# Side-chain requirements of a minibinder for an SCP-2 family protein

The starting design was a 69-residue minibinder whose two helices lay against an SCP-2 sterol transfer family protein from the Terrabacteria group.

Target sequence: MNALQELGGTAEAALERLNADPEFTLKARKWEGRFKVVRGNDTVVIQMHEGAVDRIEVDPTIFTAADFTIAASKEEWDRLLVREPAPFYQDIYSAWLHHGFTVDGDLEQFFGFHMALRRLQQMLRGIE

Starting binder sequence: NRPPFRSTAEDQAEELSDLAEIFAEKVEYYAKTPLSPKERLESARDVEHMYRLMEKALARIVKRAEREA

Predicted starting complex, target first:
């Protein structure tokens, strides 16, 4: 399983889903960067190039650089990814400040693309 | 050696607009979500944090406009 498993179960499927989604691509426009998503023992690194997902690396080495990292246990992700989450699990920002999510690294980039990340969360929840 | 994201004047304005959208969502969450008194305080602090991020984004816009004037 990968950290983006709800998007199709493979890195290639997740990449295609994200790049096909009009809302994600609009909110990600001009994004140039690399971010890591840690979901328990599952890790992906997502490379953004000119606003599109260029590459998704599953279970990268510890030497793989990222501009910022979003990390939580599998249980914390499960709480965030339900359709009607408990207070402060509505997005990664709130779960970072009030629960067991961490956001580490380039926080300017994190907040600058928060709306794209929010769309990613909606897609992982199965919301069109 | 990554270039600054949102380095054009249009990009900086869009950054502020995006932060304002997040701010509005946090205000609505504060107003409409059944929250305990402690949770309501925490939600209000999230709104405050978003406001401070907007202040920083606005300051960059003003500084750019000053340099170009």
């Amino acid at each position: 399983m990968n950290a983006l498993q709800e998007l199709g179960g493979t890195a290639e499927a997740a990449l295609e889903r994200l790049n096909a989604d009009p809302e994600f691509t609009l909110k990600a426009r001009k994004w140039e960067g690399r971010f890591k998503v840690v979901r328990g023992n599952d890790t992906v690194v997502i490379q953004m190039h000119e606003g599109a997902v260029d590459r998704i690396e599953v279970d990268p080495t510890i030497f793989t650089a990222a501009d910022f990292t979003i990390a939580a246990s599998k249980e914390e992700w499960d709480r965030l990814l339900v359709r009607e989450p408990a207070p402060f699990y509505q997005d990664i920002y709130s779960a970072w400040l009030h629960h067991g999510f961490t956001v580490d690294g380039d926080l300017e980039q994190f907040f600058g693309f928060h709306m794209a990340l929010r769309r990613l969360q909606q897609m992982l929840r199965g919301i069109e | 050696n990554r270039p600054p994201f949102r380095s054009t004047a249009e990009d900086q304005a869009e950054e502020l607009s995006d932060l304002a959208e997040i701010f509005a969502e946090k205000v609505e969450y504060y107003a409409k979500t059944p929250l305990s008194p402690k949770e309501r305080l925490e939600s209000a602090r999230d709104v405050e944090h978003m406001y401070r991020l907007m202040e920083k984004a606005l300051a960059r816009i003003v500084k750019r406009a000053e340099r170009e004037a």

All structures and binding effects described here were predicted, not measured.

The binder's N-terminal loop rested F5 against target E108, Q109, G112 and F113. Its first helix placed I22 against target H114 and M115, K26 beside D91, and Y29 on F88 and Q90. Its second helix covered a largely aromatic target surface formed by P87, F88, Y93, H98 and F111. Each candidate was made from, and compared with, the best design so far, termed the reference.

## 1. K26->S

Predicted binding was essentially unchanged by K26->S. In the first helix, the lysine had formed a salt bridge with target D91, hydrogen-bonded to S94 and leaned on Y93. Serine held none of these contacts, and binder F5 also left target F113, so the lysine's interactions apparently brought little net benefit.

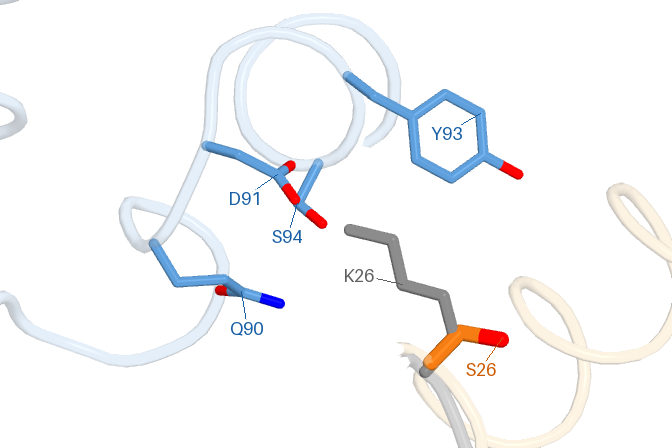
K26->S near target Q90, D91, Y93 and S94, with the old side chain gray, the new one orange and target residues blue. In every panel, a dashed line is a polar contact in that particular model; the text follows the consensus of the predictions, so the two can differ.

## 2. R6->K

The loop mutation R6->K ranked level with the reference. Arginine had hydrogen-bonded to the backbone of target G112, whereas lysine only grazed that residue, suggesting that the bond was dispensable.

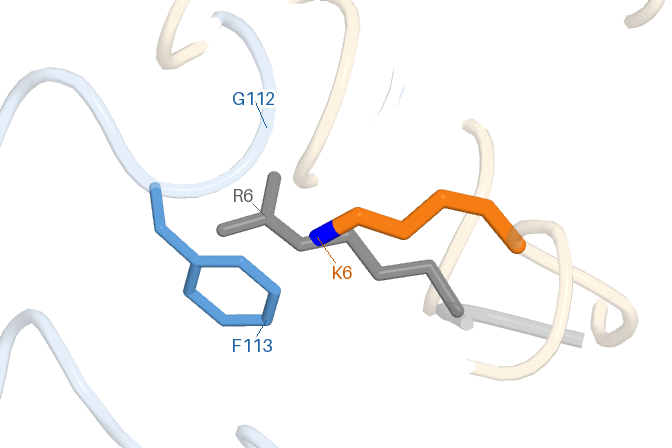
R6->K beside target G112 and F113.

## 3. E14->Y

With E14->Y, the modelled interaction was about as strong as before. This first-helix position exchanged a salt bridge with target R29 for packing against the same arginine, and one contact may have compensated for the other.

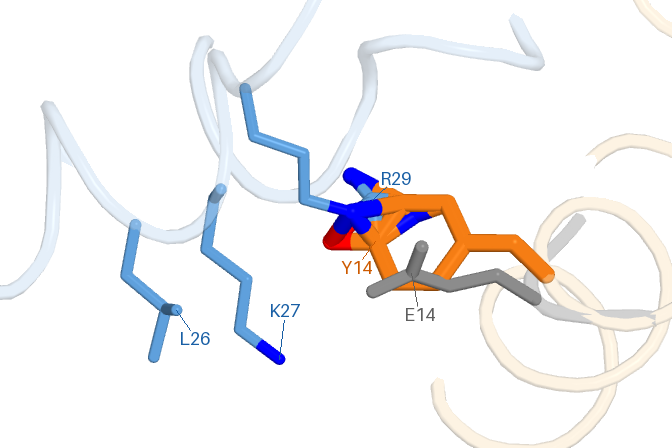
E14->Y with target L26, K27 and R29.

## 4. H49->Y

H49->Y, in the second helix, was predicted to diminish binding. Histidine had both touched and hydrogen-bonded to target Y93. The candidate could not be placed reliably on the target, so crowding by the larger ring remained only a possible explanation. The starting design stayed the reference.

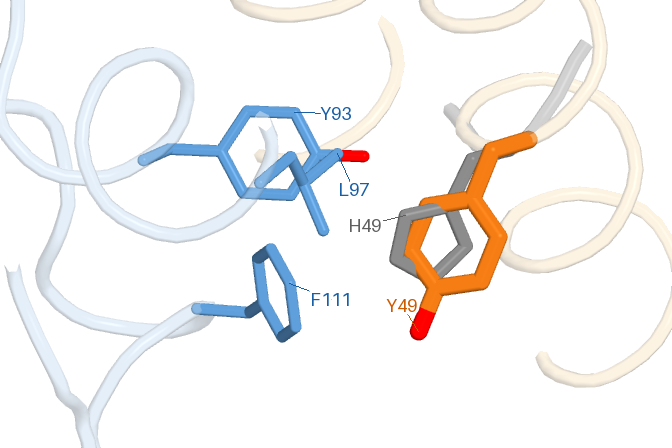
H49->Y near target Y93, L97 and F111.

## 5. K26->Y + H49->S

The pair K26->Y + H49->S outperformed the reference in silico and replaced it. Binder Y26 traded the lysine's salt bridge for a hydrogen bond to target D91 and lay against D91 and Y93. Binder S49 kept a hydrogen bond to target Y93 without the histidine's packing, while binder R6 settled against target G112.

A ring at position 26 and a small polar group at 49 may fit well together around target Y93, but neither mutation was tested alone, so the gain could not be apportioned.

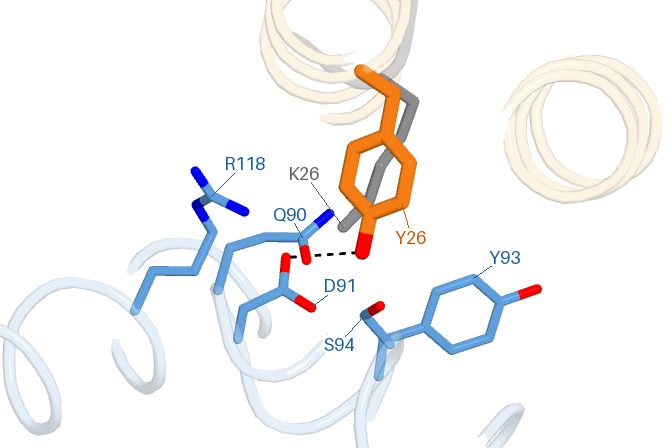
K26->Y among target Q90, D91, Y93, S94 and R118.

## 6. D18->S

Predicted binding was stronger with D18->S, which was carried forward. In the reference, this first-helix aspartate had paired with target K27 and touched M115. Serine instead hydrogen-bonded to the backbone of target F111 and sat against G112. Binder L19 gained contact with target F111, and binder E15 with target E108 despite their like charges.

The binder's loop meanwhile lost the links from R2, F5 and R6 to target D67, F113 and the G112 backbone, respectively. A small, neutral side chain plausibly let the helix seat more closely, outweighing these losses.

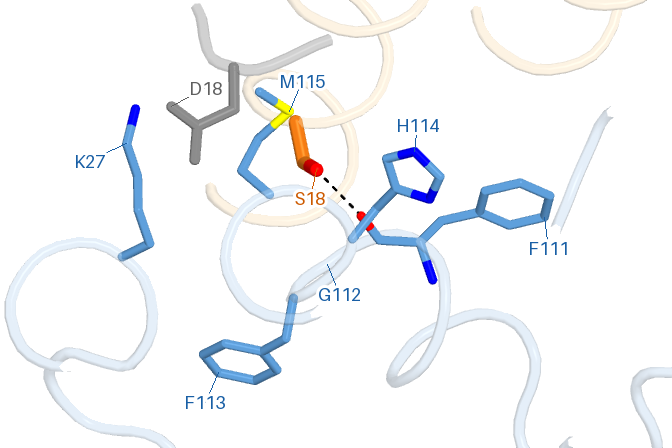
D18->S with target K27 and the stretch from F111 to M115.

## 7. R60->F

R60->F made no appreciable difference to predicted binding. The second-helix arginine had formed a salt bridge with target E108, and phenylalanine found no lasting partner. That charge pair therefore seemed to contribute little.

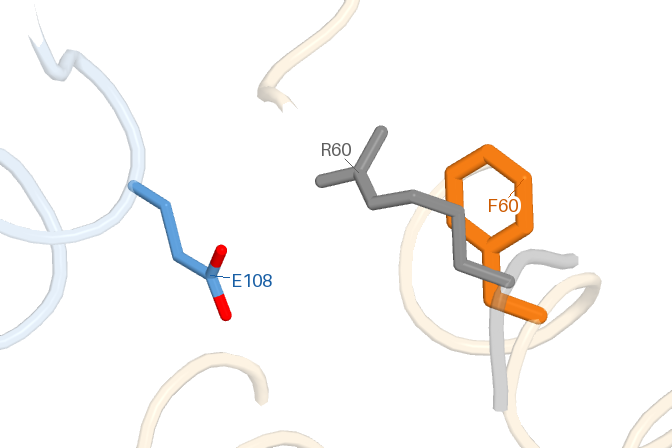
R60->F and target E108.

## 8. E21->D

The E21->D candidate performed much like the reference in silico. Both acids rested against target M115 from the first helix, so the shorter one apparently sufficed. Added packing between binder E25 and target R118 brought no evident advantage.

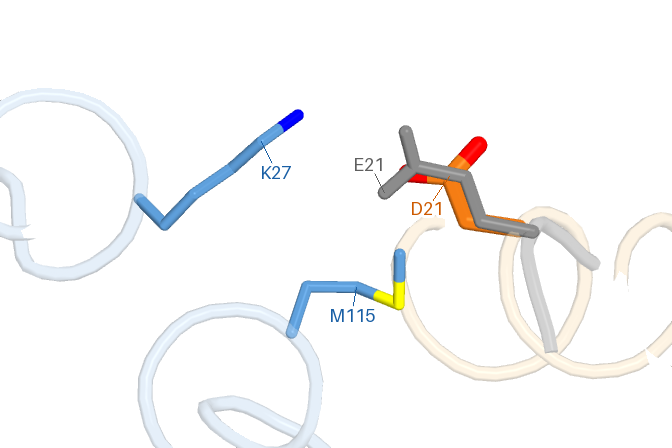
E21->D beside target K27 and M115.

## 9. L19->S + S43->G

The modelled interaction became far weaker with L19->S + S43->G. In the reference, L19 in the binder's first helix had met target F111, and S43 in the second had met target F88. No dependable arrangement emerged for the candidate. Serine may have removed a hydrophobic contact, and glycine may have loosened its helix, but their effects could not be separated.

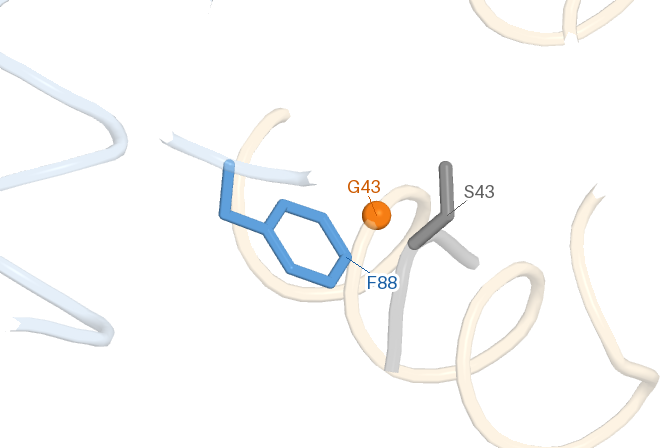
S43->G next to target F88.

## 10. S7->R

S7->R left the ranking effectively unaltered. The loop serine had only brushed target E108, while arginine formed salt bridges with both D106 and E108. The cost of ordering and desolvating a long, charged side chain may have cancelled their benefit.

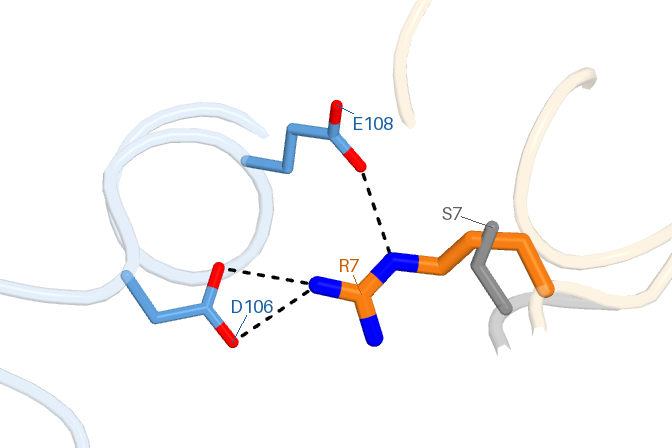
S7->R with target D106 and E108.

## 11. E25->Y

The first-helix mutation E25->Y underperformed in silico. Glutamate had formed a salt bridge with target R118 and touched M115, although it lay near the similarly charged D91. Tyrosine lay against target Q90 and R118 instead. Either the lost charge or the added bulk could have been responsible.

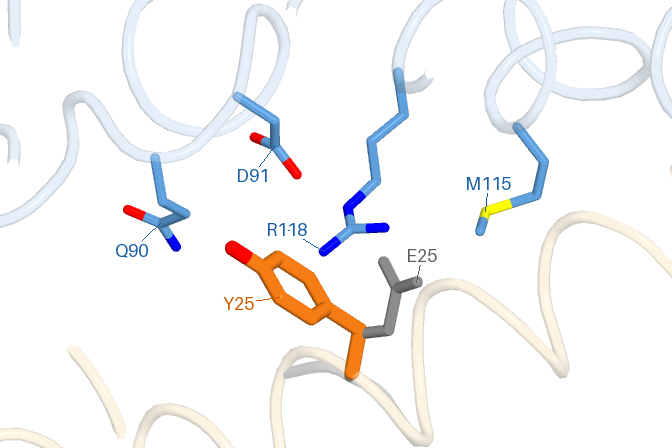
E25->Y among target Q90, D91, M115 and R118.

## 12. E25->N

Predicted binding held steady with E25->N. Asparagine gave up the salt bridge and made only glancing contact with target M115 and R118. Charge thus appeared optional here, leaving bulk as the likelier cause of the tyrosine result.

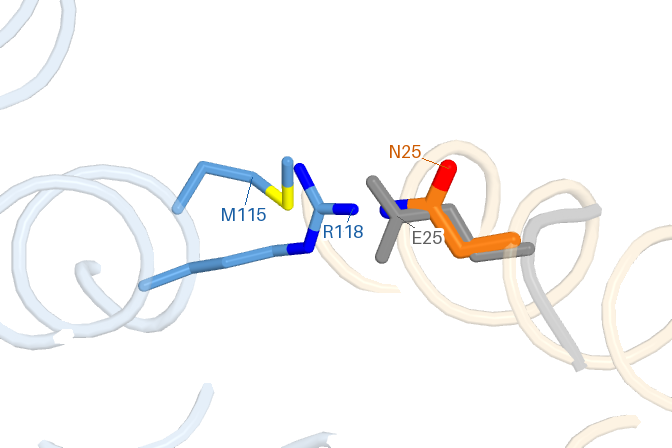
E25->N near target M115 and R118.

## 13. E25->D

E25->D ranked alongside the reference. Aspartate preserved the salt bridge with target R118 but not the contact with M115, and binder E14 gained a salt bridge with target K30. Position 25 seemed to accept modest polar side chains, and the reference kept its glutamate.

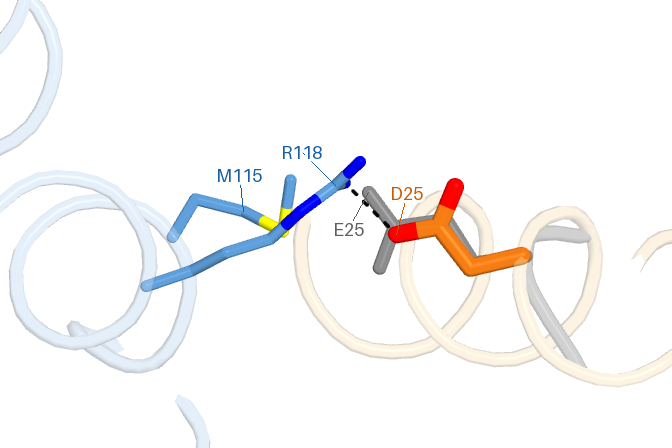
E25->D near target M115 and R118.

## 14. L19->D

Predicted binding was weaker with L19->D. Aspartate scarcely reached target F111, against which leucine had rested. Binder E15 and R60 both lost contact with target E108, although binder E14 and E25 gained contacts with target K30 and R118, respectively. Consistent with the earlier candidate containing L19->S, this suggested that the phenyl ring favored a nonpolar partner.

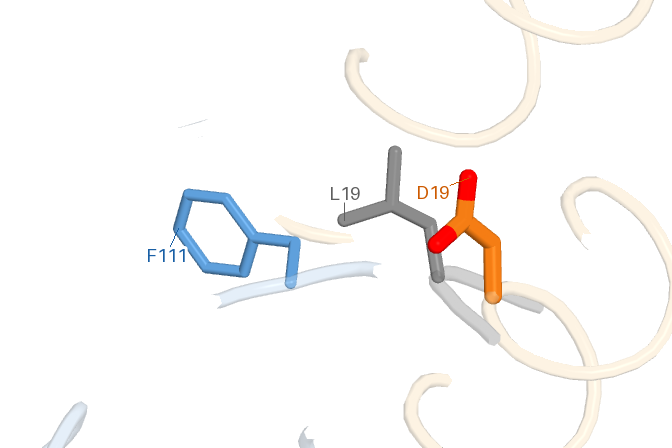
L19->D facing target F111.

## 15. E14->Q

E14->Q was predicted to boost binding, and this candidate became the reference. Glutamate had been in marginal contact with target K30 and G112. Glutamine hydrogen-bonded to the G112 backbone and fitted against G112 and F113.

Unlike a carboxylate, an amide can donate a hydrogen bond to a backbone carbonyl, which may explain the gain. Shape probably mattered too, since tyrosine, tried in the starting design, had engaged target R29 instead.

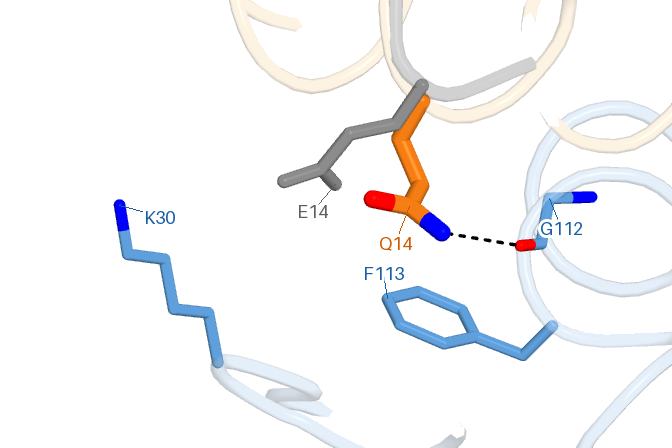
E14->Q with target K30, G112 and F113.

## 16. R6->G

The modelled interaction grew stronger with R6->G, which was retained. By this stage the arginine had no persistent target contact, and glycine itself only skimmed target E108. The new packing lay elsewhere in the loop, where binder R2 met target E32 and binder F5 met target E108 and Q109. Glycine may have permitted a backbone conformation less accessible to arginine or lysine.

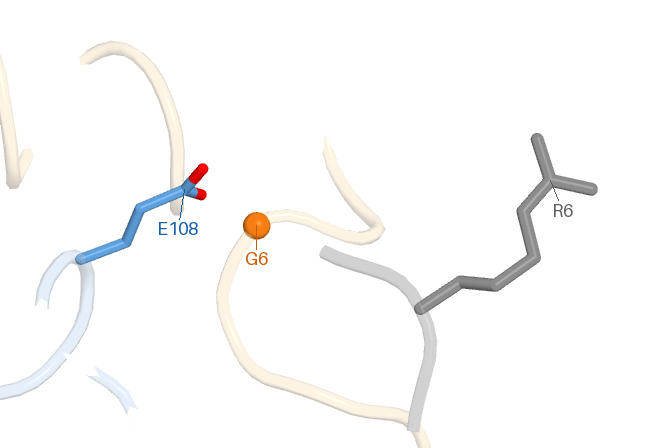
R6->G near target E108, with the old binder superimposed on the new pose.

## 17. E39->L

E39->L had no clear effect on predicted binding. Both second-helix side chains lay against target P87 and F88, and binder R60 added packing with target E108. The aliphatic part of glutamate was presumably already adequate for this patch.

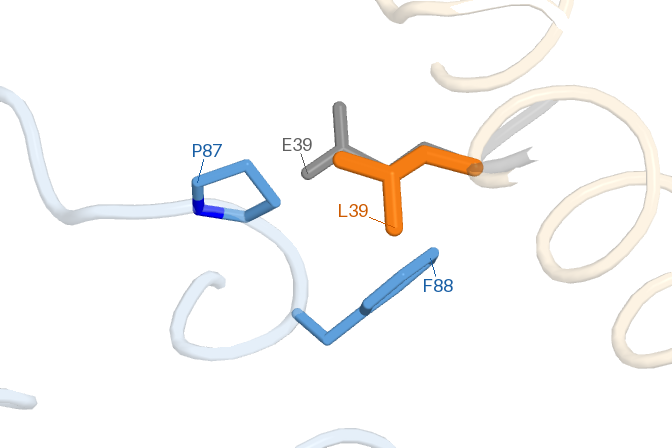
E39->L beside target P87 and F88.

## 18. S18->E

The S18->E candidate ranked lower than the reference. Glutamate still touched target G112, reached M115 and hydrogen-bonded to the backbone of H114 and M115, but the serine's bond to the F111 backbone disappeared. Binder Q14 also lost contact with target F113, and binder E21 its salt bridge with target K27. Both acids had now fared worse than serine, suggesting a site poorly suited to extra size or negative charge.

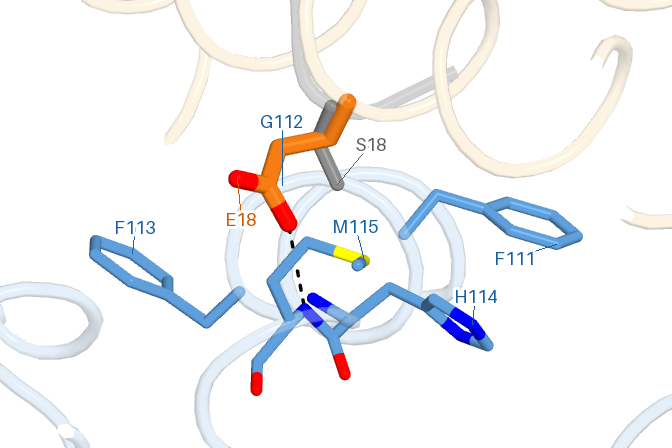
S18->E along target F111, G112, F113, H114 and M115.

## The best design and the target's preferences

Candidate 16 was the best overall. It carried R6->G + E14->Q + D18->S + K26->Y + H49->S, ranked far higher than the starting design and had a confidently predicted interface.

Final binder sequence: NRPPFGSTAEDQAQELSSLAEIFAEYVEYYAKTPLSPKERLESARDVESMYRLMEKALARIVKRAEREA

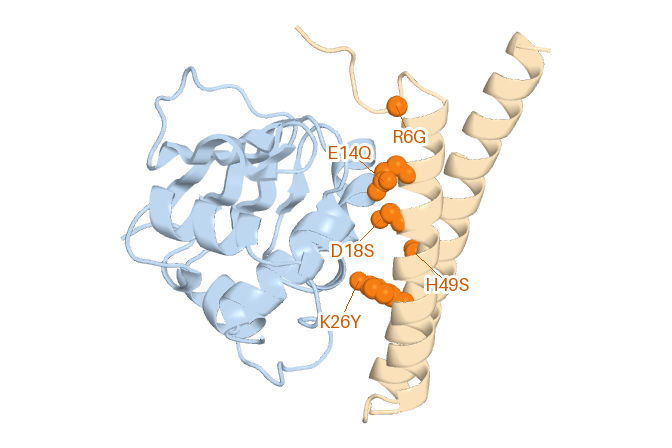
The final complex, with the target pale blue, the binder pale orange and side chains differing from the start shown as orange spheres.

The predictions favored neutral hydrogen-bonding groups against the target backbone at F111 and G112, namely a small serine at binder position 18 and a glutamine at 14. They also favored a hydrophobic residue at 19 against target F111, and glycine at 6, beside the loop's well-packed F5. Around target D91 and Y93, the preferred binder combination was tyrosine at 26 with serine at 49. Binder I22, Y29, D46, M50 and L53 met target H114, F88, H98, Y93 and F111, respectively, although these positions were never varied.

Binder changes to avoid, on the same predictions, were acids at 18, aspartate at 19, tyrosine at 25 or 49, and serine at 19 combined with glycine at 43. Adding or removing salt bridges at 7, 25 or 60 did little by itself. In the models, this target rewarded close packing and well-placed hydrogen bonds more than additional charge pairs.